The starting design was a helical minibinder of 73 residues, modelled against a bacterial protein of the carbonic anhydrase/acetyltransferase, isoleucine patch superfamily.

Target sequence, possibly one domain of the protein: MAILAFQQTFPKLAGGVYVAPSADVIGDVELGADVSIWFHCTVRGDVNDIRIGRETNIQDNSVLHVTGGQFPLRIGQGVVVGHRVIAHGCTIGDHCLIGMGAIILDGAVIGEGSIVAAGAVVPEGMVVPAGMLVAGVPAKVKRPVTDVERARIAEGVRHYVELKNIYLHAAAPGRYATPGT

Starting binder sequence: SIYSADEFEALSLEAIDAEDYEEMFELVLALGDDDDEDVAEILVILSSGDPGFIDADRLRELVRRYIAKRRRR

Predicted complex (target, then binder):
């Protein structure tokens, strides 16, 4: 686990934040309460800043980065960011699901309550209206998000908060009780 | 797509039965048919990231619907 300053700016972590042992969090990064950063993630706020709202989870092998001068990274509260996502210099609204393997590029805006389907590529500057599903390469708006999908996103958020609390309670990083000990 | 309709159907249903949703995701990406509405819906379901929230019966239904369309092409 590397939580590192860039120059003189150190990441700020609110209460209940989990950063996995193999994740790197660098520089001008602010993580809201109960945020979790999972294994092999890179969150690098060096040439611009990164802000992540409360209860958001960033799943394994994701890369969060920025473009100096123009494109900081903003991720809202209660967002599920799937495995191996690249979020670069974009804005993601509250309560979104970013499907595994998605790529979101500079200046893109994902309106609150939206779904970026697995493997989608959201091109630079694309604005996704609130509550919409986008999919494909390049991503296109397909349909509104349903109430069932919104409920499952909220369940996913609660699941990851509970899960990161188990990891935070562990006696030592990467250690588990063996059977019969 | 590097898979025939029959190959995709067999491999995807096997992946769903095994709850191997990473394999399912890779199979769907290899189709390259991301404008298809059933493929888009499959990708939404796989986006949940948690096997406990994945509706396997709905996935099987969407696969079969897609294959029926592809066989008519």
């Amino acid at each position: 686990m590397a939580i590192l300053a860039f120059q003189q700016t150190f990441p700020k972590l609110a209460g209940g934040v989990y950063v996995a042992p193999s994740a790197d969090v660098i520089g001008d990064v602010e993580l809201g309460a109960d945020v979790s950063i999972w294994f092999h993630c890179t969150v690098r706020g060096d040439v611009n800043d990164i802000r992540i709202g409360r209860e958001t989870n960033i799943q394994d092998n994701s890369v969060l980065h920025v473009t100096g001068g123009q494109f900081p990274l903003r991720i809202g509260q209660g967002v599920v960011v799937g495995h191996r996502v690249i979020a670069h210099g974009c804005t993601i609204g509250d309560h979104c699901l970013i499907g595994m393997g998605a790529i979101i590029l500079d200046g893109a805006v994902i309106g609150e309550g939206s779904i970026v389907a697995a493997g989608a590529v959201v091109p630079e500057g694309m604005v996704v209206p609130a509550g919409m599903l986008v999919a494909g390469v390049p991503a296109k708006v397909k349909r509104p998000v349903t109430d069932v999908e919104r409920a499952r996103i909220a369940e996913g958020v609660r699941h990851y908060v509970e899960l990161k609390n188990i990891y935070l309670h562990a006696a030592a990083p990467g250690r588990y009780a063996t059977p019969g000990t | 797509s590097i898979y025939s309709a029959d190959e995709f159907e067999a491999l995807s249903l096997e992946a769903i039965d095994a709850e191997d949703y990473e394999e399912m995701f890779e199979l769907v990406l290899a189709l390259g048919d991301d404008d298809d509405e059933d493929v888009a819906e499959i990708l939404v379901i796989l986006s949940s990231g948690d096997p406990g929230f994945i509706d396997a019966d709905r996935l099987r239904e969407l696969v079969r619907r897609y294959i029926a369309k592809r066989r008519r092409r």

The binder faced the target with its second and third helices and adjoining loops. From helix 2, Phe25 lay against target Met100, Ala118 and Gly119, and Glu26 formed a salt bridge with target Arg84. From helix 3, Glu41 paired with target Arg143, Val44 met target Leu133, and Ser47 rested on target Leu97. In the loops, binder Asp34 and Asp35 reached target Gly136, Val137 and Lys142, while binder Asp50 and Phe53 engaged the target helix carrying His159.

Each step tested one mutation on the current lead, the best design so far. All structures and binding effects described here were computed, and none was measured.

## Step 1: Ser47Phe

Ser47Phe, in helix 3, ranked worse than the starting design. The serine had touched target Leu97 and hydrogen-bonded to the backbone of target Ala118. Phenylalanine has no hydroxyl for that bond and may have been too bulky, but the variant could not be placed reliably, so its contacts were unknown.

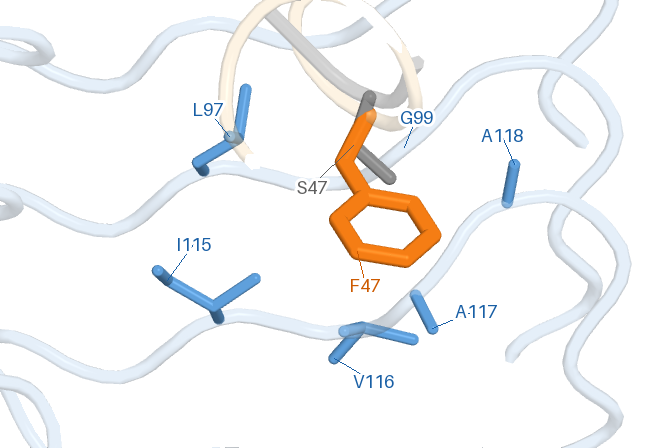
Ser47Phe, with the old side chain in gray, the new one in orange, and target residues including Leu97 and Ala118 in blue. Here and below, any dashes link polar atoms that lie close in one sampled model; the text counts only contacts that most of the models share.

## Step 2: Leu29Ser

The modelled interface deteriorated with Leu29Ser, in helix 2. The leucine had only grazed target Gly119, and the mutant gave no trustworthy pose. So little contact hardly explained the result; a small polar residue may have loosened the binder's own packing.

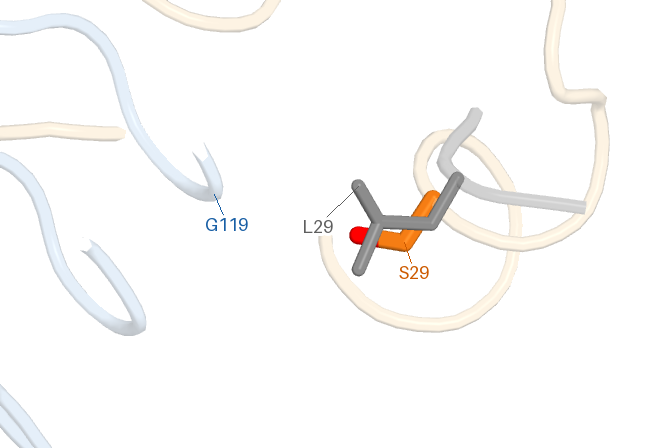
Leu29Ser beside target Gly119.

## Step 3: Leu43Gly

Leu43Gly, in helix 3, ranked worse, leaving the starting design as the current lead. The leucine had made marginal contact with target Ala117 and Ala118, and the variant's placement was uncertain. Glycine removes nonpolar bulk and tends to destabilize helices, either of which could have mattered.

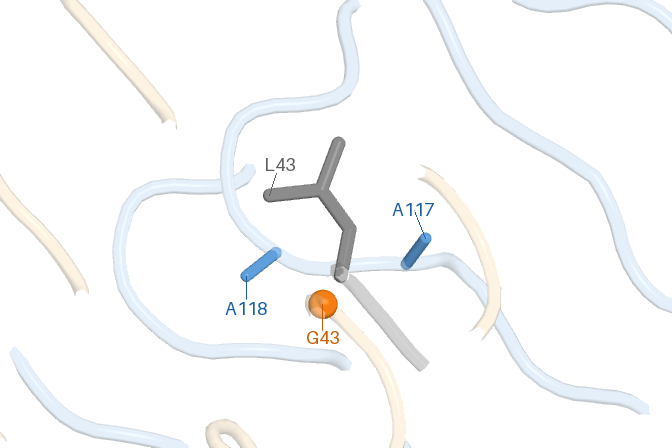
Leu43Gly near target Ala117 and Ala118.

## Step 4: Ser48Trp

With Ser48Trp, in helix 3, the modelled interface improved greatly, and the variant became the current lead. Serine had scarcely reached target Leu97, whereas tryptophan packed against target Val80, Leu97, Arg152, Ile153 and Gly156. Its broad indole ring probably filled a largely nonpolar space between the target's loops and helix.

Neighbouring contacts changed too. Binder Leu43 gained a backbone-to-backbone hydrogen bond with target Ala118, and binder Asp50 traded its hydrogen bond to target His159 for bonds to target His83 and Tyr160.

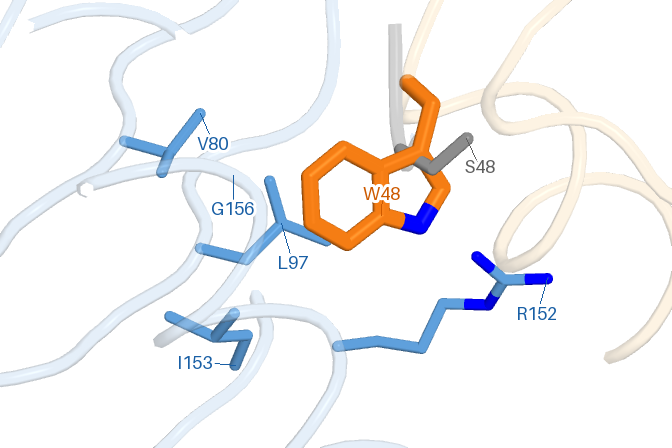
Ser48Trp among target Val80, Leu97, Arg152, Ile153 and Gly156.

## Step 5: Phe53His

Phe53His, in the loop after helix 3, ranked far worse than the current lead. Phenylalanine had lain on target Gly156 and His159. Histidine kept only His159, and binder Trp48 also lost touch with Gly156. A more polar side chain may have suited this helix surface poorly and unsettled the nearby tryptophan.

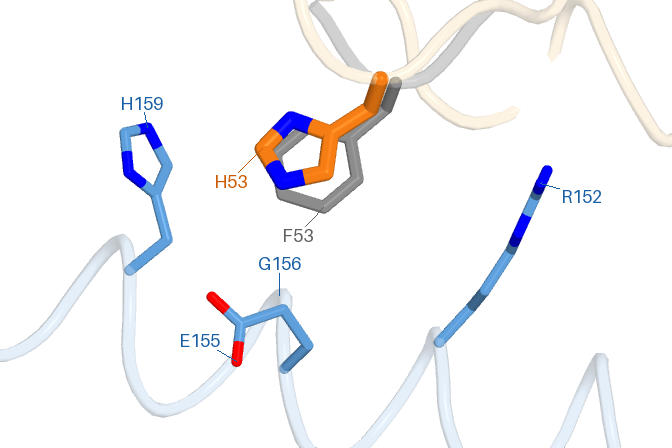
Phe53His with target Arg152, Glu155, Gly156 and His159.

## Step 6: Phe25Trp

Phe25Trp, in helix 2, made the modelled interface deteriorate. The larger ring kept target Met100 and Gly119 and reached target Arg84 and Gly101, but gave up target Ala118. Wider coverage did not help, perhaps because these target loops left little room for a bulky, rigid ring.

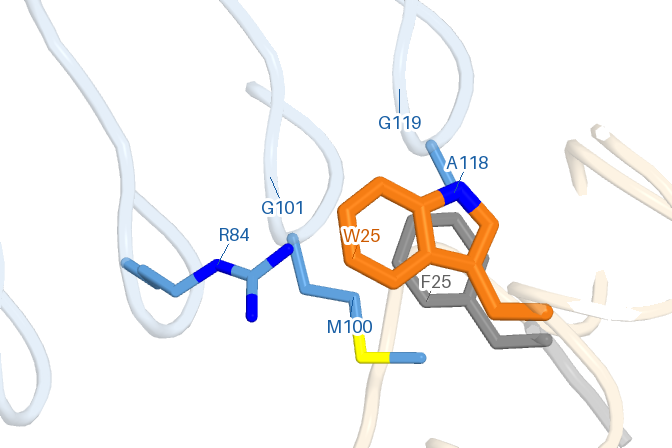
Phe25Trp facing target Arg84, Met100, Gly101, Ala118 and Gly119.

## Step 7: Ala40Val

Ala40Val, in helix 3, ranked better and was carried forward with Trp48. Alanine had only brushed target Ala135 and Lys142, while valine packed against both. Its extra methyl groups plausibly closed a small gap, outweighing the loss of the backbone hydrogen bond between binder Leu43 and target Ala118.

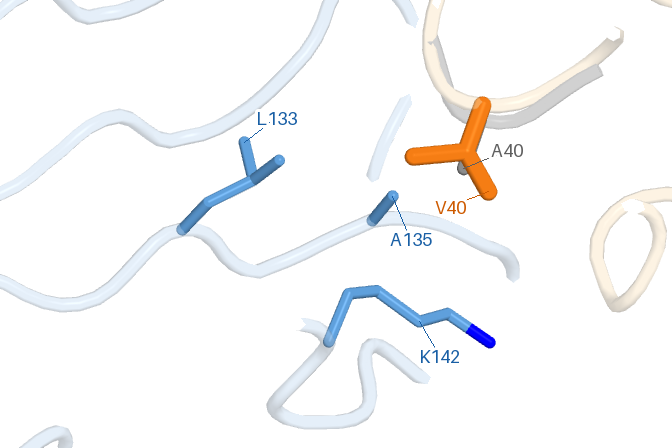
Ala40Val next to target Leu133, Ala135 and Lys142.

## Step 8: Val44Trp

One turn along helix 3, Val44Trp ranked worse. Tryptophan retained valine's contact with target Leu133, added target Leu97, Ile115 and Glu149, and hydrogen-bonded to that glutamate. Binder Phe53 also gained target Tyr160, but binder Ser47 came away from Leu97. The ring may have won its new contacts by crowding a well-placed neighbour.

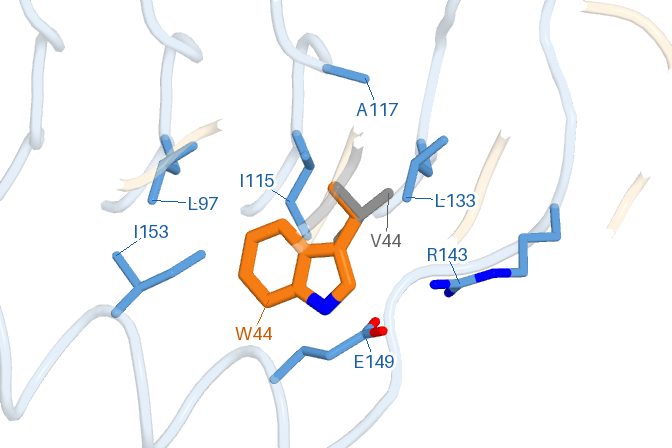
Val44Trp with target residues including Leu97, Ile115, Leu133 and Glu149.

## Step 9: Phe53Leu

The loop mutation Phe53Leu left the ranking essentially unchanged and was not kept. Leucine preserved the backbone hydrogen bond to target Arg152 and the packing against target His159, though not against target Gly156. Since histidine had also lost Gly156 and fared far worse, nonpolar character seemed to matter more here than that contact or an aromatic ring.

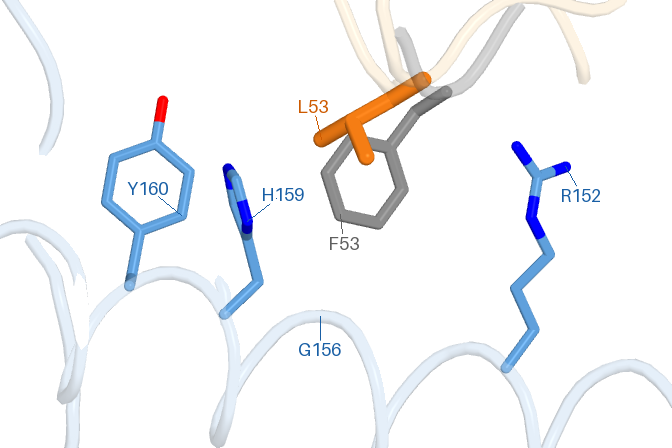
Phe53Leu alongside target Arg152, Gly156, His159 and Tyr160.

## Step 10: Phe25Leu

The modelled interface improved with Phe25Leu, in helix 2, which joined Val40 and Trp48 in the current lead. Phenylalanine had covered target Met100, Gly101, Ala118 and Gly119. Leucine held only Met100 and Ala118, but binder Leu29 now settled onto Gly119. The smaller side chain probably let the helix sit more snugly.

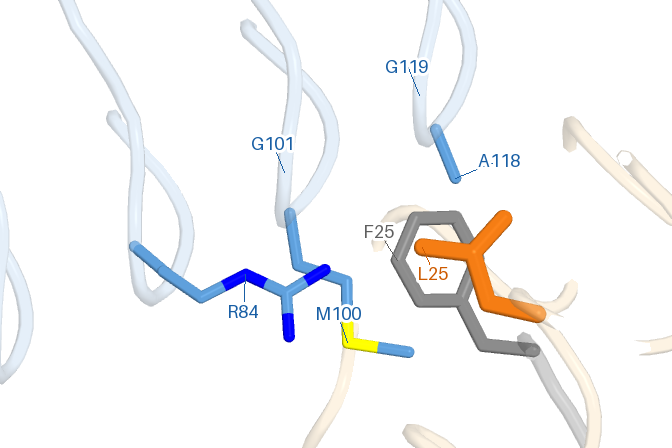
Phe25Leu with target Arg84, Met100, Gly101, Ala118 and Gly119.

## Step 11: Ser47Val

Ser47Val, in helix 3, ranked worse. Valine kept the contact with target Leu97 and the backbone hydrogen bond with target Met100, and added packing against target Gly99 and Ala117. However, the hydroxyl's bond to target Ala118 disappeared, and binder Trp48 lost target Ile153. Extra nonpolar contact apparently could not replace serine's small size and polar tip.

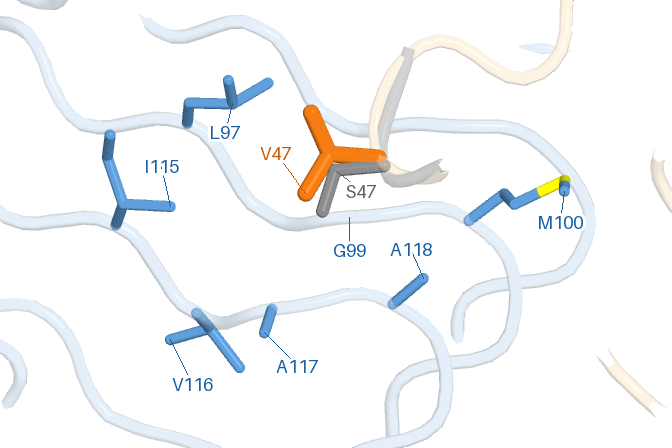
Ser47Val amid target residues including Leu97, Gly99, Met100, Ala117 and Ala118.

## Step 12: Leu46Phe

With Leu46Phe, in helix 3, the modelled interface deteriorated sharply. Both side chains only skimmed target Met100 and Ala118, so the visible changes lay elsewhere. Binder Leu25 left target Ala118, and the hydrogen bonds from binder Ser47 to target Met100 and from binder Asp50 to target His83 were lost. Although binder Trp48 gained target Glu149, the ring seemed to have disturbed how the binder was seated.

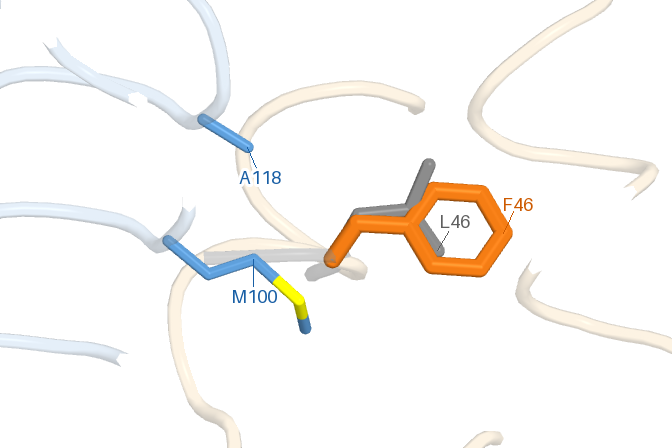
Leu46Phe near target Met100 and Ala118.

## Step 13: Leu25Tyr

Leu25Tyr put an aromatic ring back at this helix 2 position and ranked worse. Tyrosine kept target Met100 and Ala118 and took over target Gly119 from binder Leu29. Together with the phenylalanine and tryptophan results, this suggested that the site preferred a compact aliphatic side chain that left room for Leu29.

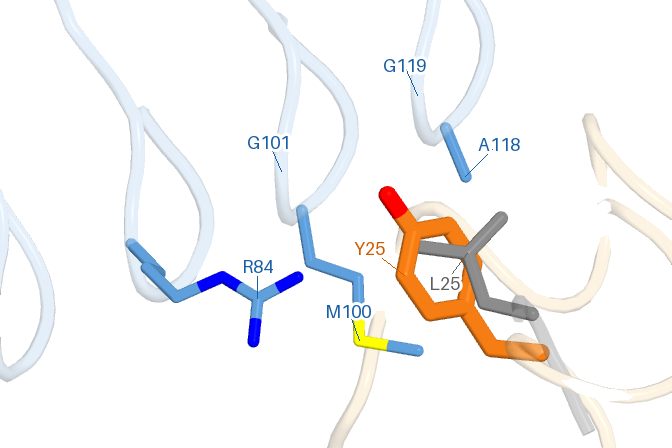
Leu25Tyr facing target Arg84, Met100, Gly101, Ala118 and Gly119.

## Step 14: Asp34Trp

Asp34Trp, in the loop between helices 2 and 3, ranked about level with the current lead, which was retained. The contact with target Gly136 and the backbone hydrogen bond to target Lys142 survived. Aspartate's hydrogen bond to the backbone of target Val137 gave way to packing on that residue, apparently an even trade.

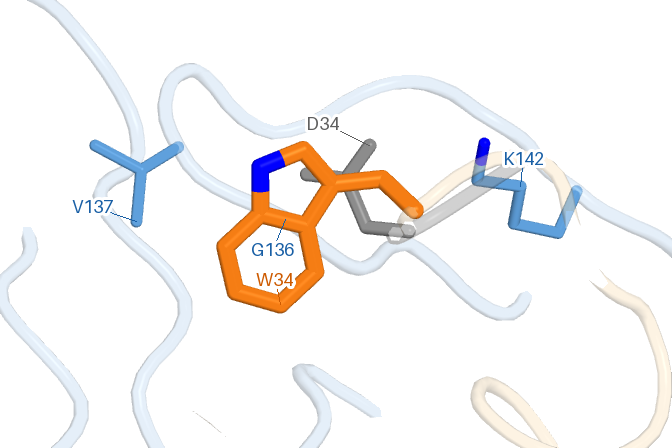
Asp34Trp beside target Gly136, Val137 and Lys142.

## Step 15: Ser47Ile

Ser47Ile, in helix 3, ranked far worse. Isoleucine pressed against target Leu97, Gly99, Ile115 and Ala117 and kept the backbone bond with target Met100, but could not reproduce serine's hydrogen bond to target Ala118. Valine had lacked that bond too at a smaller cost, so the additional bulk probably deepened the penalty.

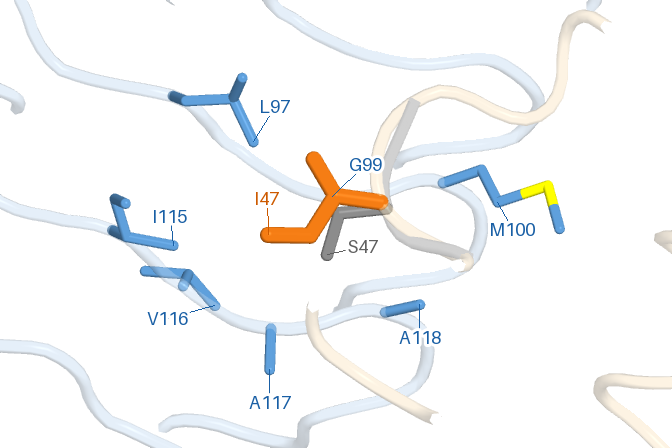
Ser47Ile among target residues including Leu97, Gly99, Ile115, Ala117 and Ala118.

## Step 16: Asp35Pro

The modelled interface held steady with the loop mutation Asp35Pro, which was not carried forward. Proline exchanged the salt bridge to target Lys142 for a backbone hydrogen bond to it and packing against target Ala135, Gly136 and Lys142. Binder Asp34 dropped its earlier contacts and took over the salt bridge, while binder Asp33 engaged target Val137. This acidic loop seemed able to compensate by rearranging.

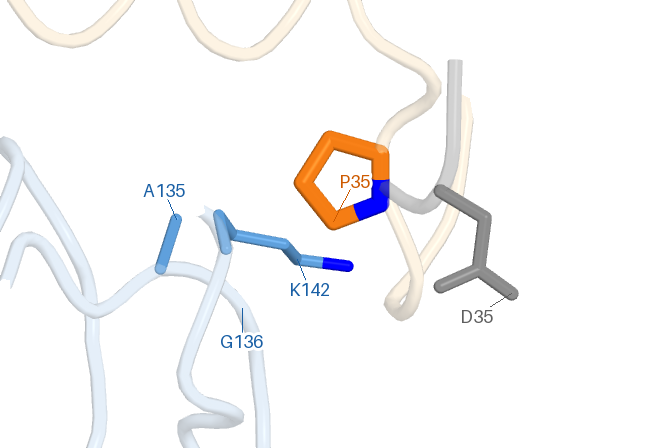
Asp35Pro with target Ala135, Gly136 and Lys142.

## Step 17: Leu46Gln

Leu46Gln, in helix 3, ranked worse. Like leucine, glutamine made only glancing contact with target Met100 and Ala118, so the contacts did not explain the result. Leucine may have served mainly to support the binder's own nonpolar packing.

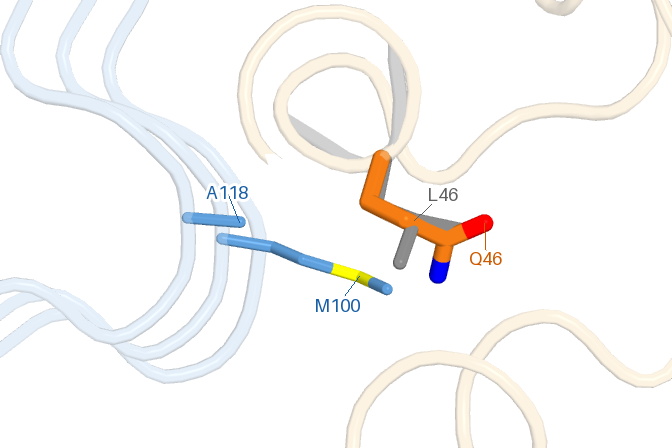
Leu46Gln next to target Met100 and Ala118.

## Step 18: Ser47Gln

The modelled interface deteriorated severely with Ser47Gln, in helix 3. Glutamine still touched target Leu97, but the hydrogen bonds to target Met100 and Ala118 were gone. Binder Leu29 also lost target Gly119, and binder Asp50 lost target His83 and Tyr160. Polarity alone appeared insufficient, and the longer side chain probably pushed the surfaces apart.

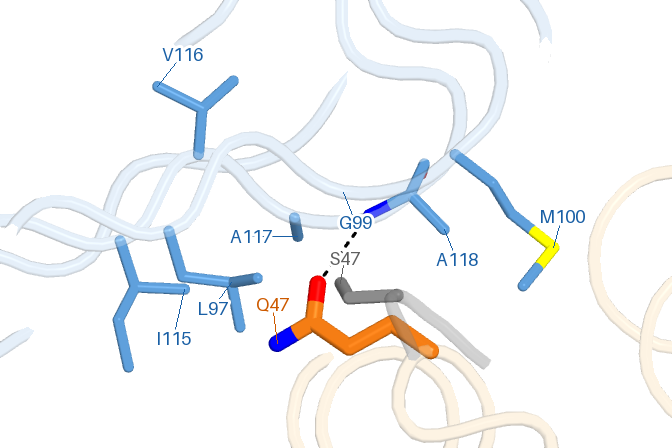
Ser47Gln with target residues including Leu97, Met100 and Ala118.

## The best design and what the target favors

The best design was the lead from step 10, Phe25Leu+Ala40Val+Ser48Trp. It ranked far better than the start, and its interface was predicted with confidence.

Final binder sequence: SIYSADEFEALSLEAIDAEDYEEMLELVLALGDDDDEDVVEILVILSWGDPGFIDADRLRELVRRYIAKRRRR

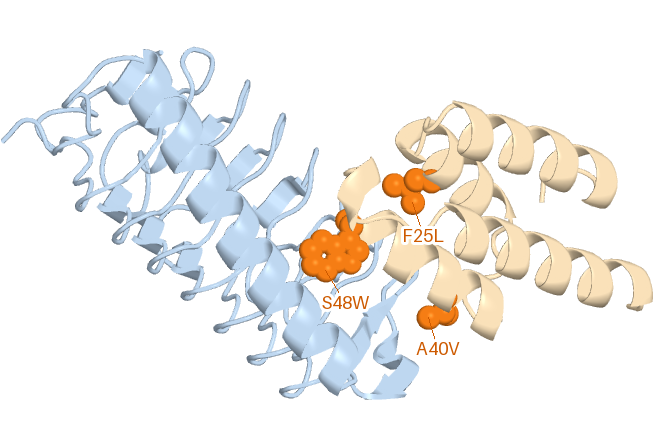
The final complex, with the target in pale blue, the binder in pale orange, and the side chains of Phe25Leu+Ala40Val+Ser48Trp as orange spheres.

The predictions favored a large aromatic anchor at binder position 48, where tryptophan bridged target Leu97 and the helix bearing Arg152, Ile153 and Gly156. Beside it they favored a small serine at 47, hydrogen-bonded to the target backbone at Met100 and Ala118. Modest aliphatic side chains suited the surrounding sites: Leu25 on target Met100 and Ala118, Leu29 on target Gly119, Val40 on target Lys142, and Val44 on target Leu133.

Binder position 53 did best with a nonpolar residue against target His159, either phenylalanine or leucine, while loop positions 34 and 35 tolerated the changes tried. Binder Glu41 paired with target Arg143 despite the like charge of target Glu149 nearby, and binder Asp50 bonded to target His83 and Tyr160, though neither was tested by mutation.

The predictions argued against larger residues at binder position 47, aromatic rings at 25, tryptophan at 44 and histidine at 53. They also favored keeping binder Leu29, Leu43 and Leu46, even where these hardly met the target. Added contact often failed to raise predicted binding when it came at the expense of a neighbour's fit.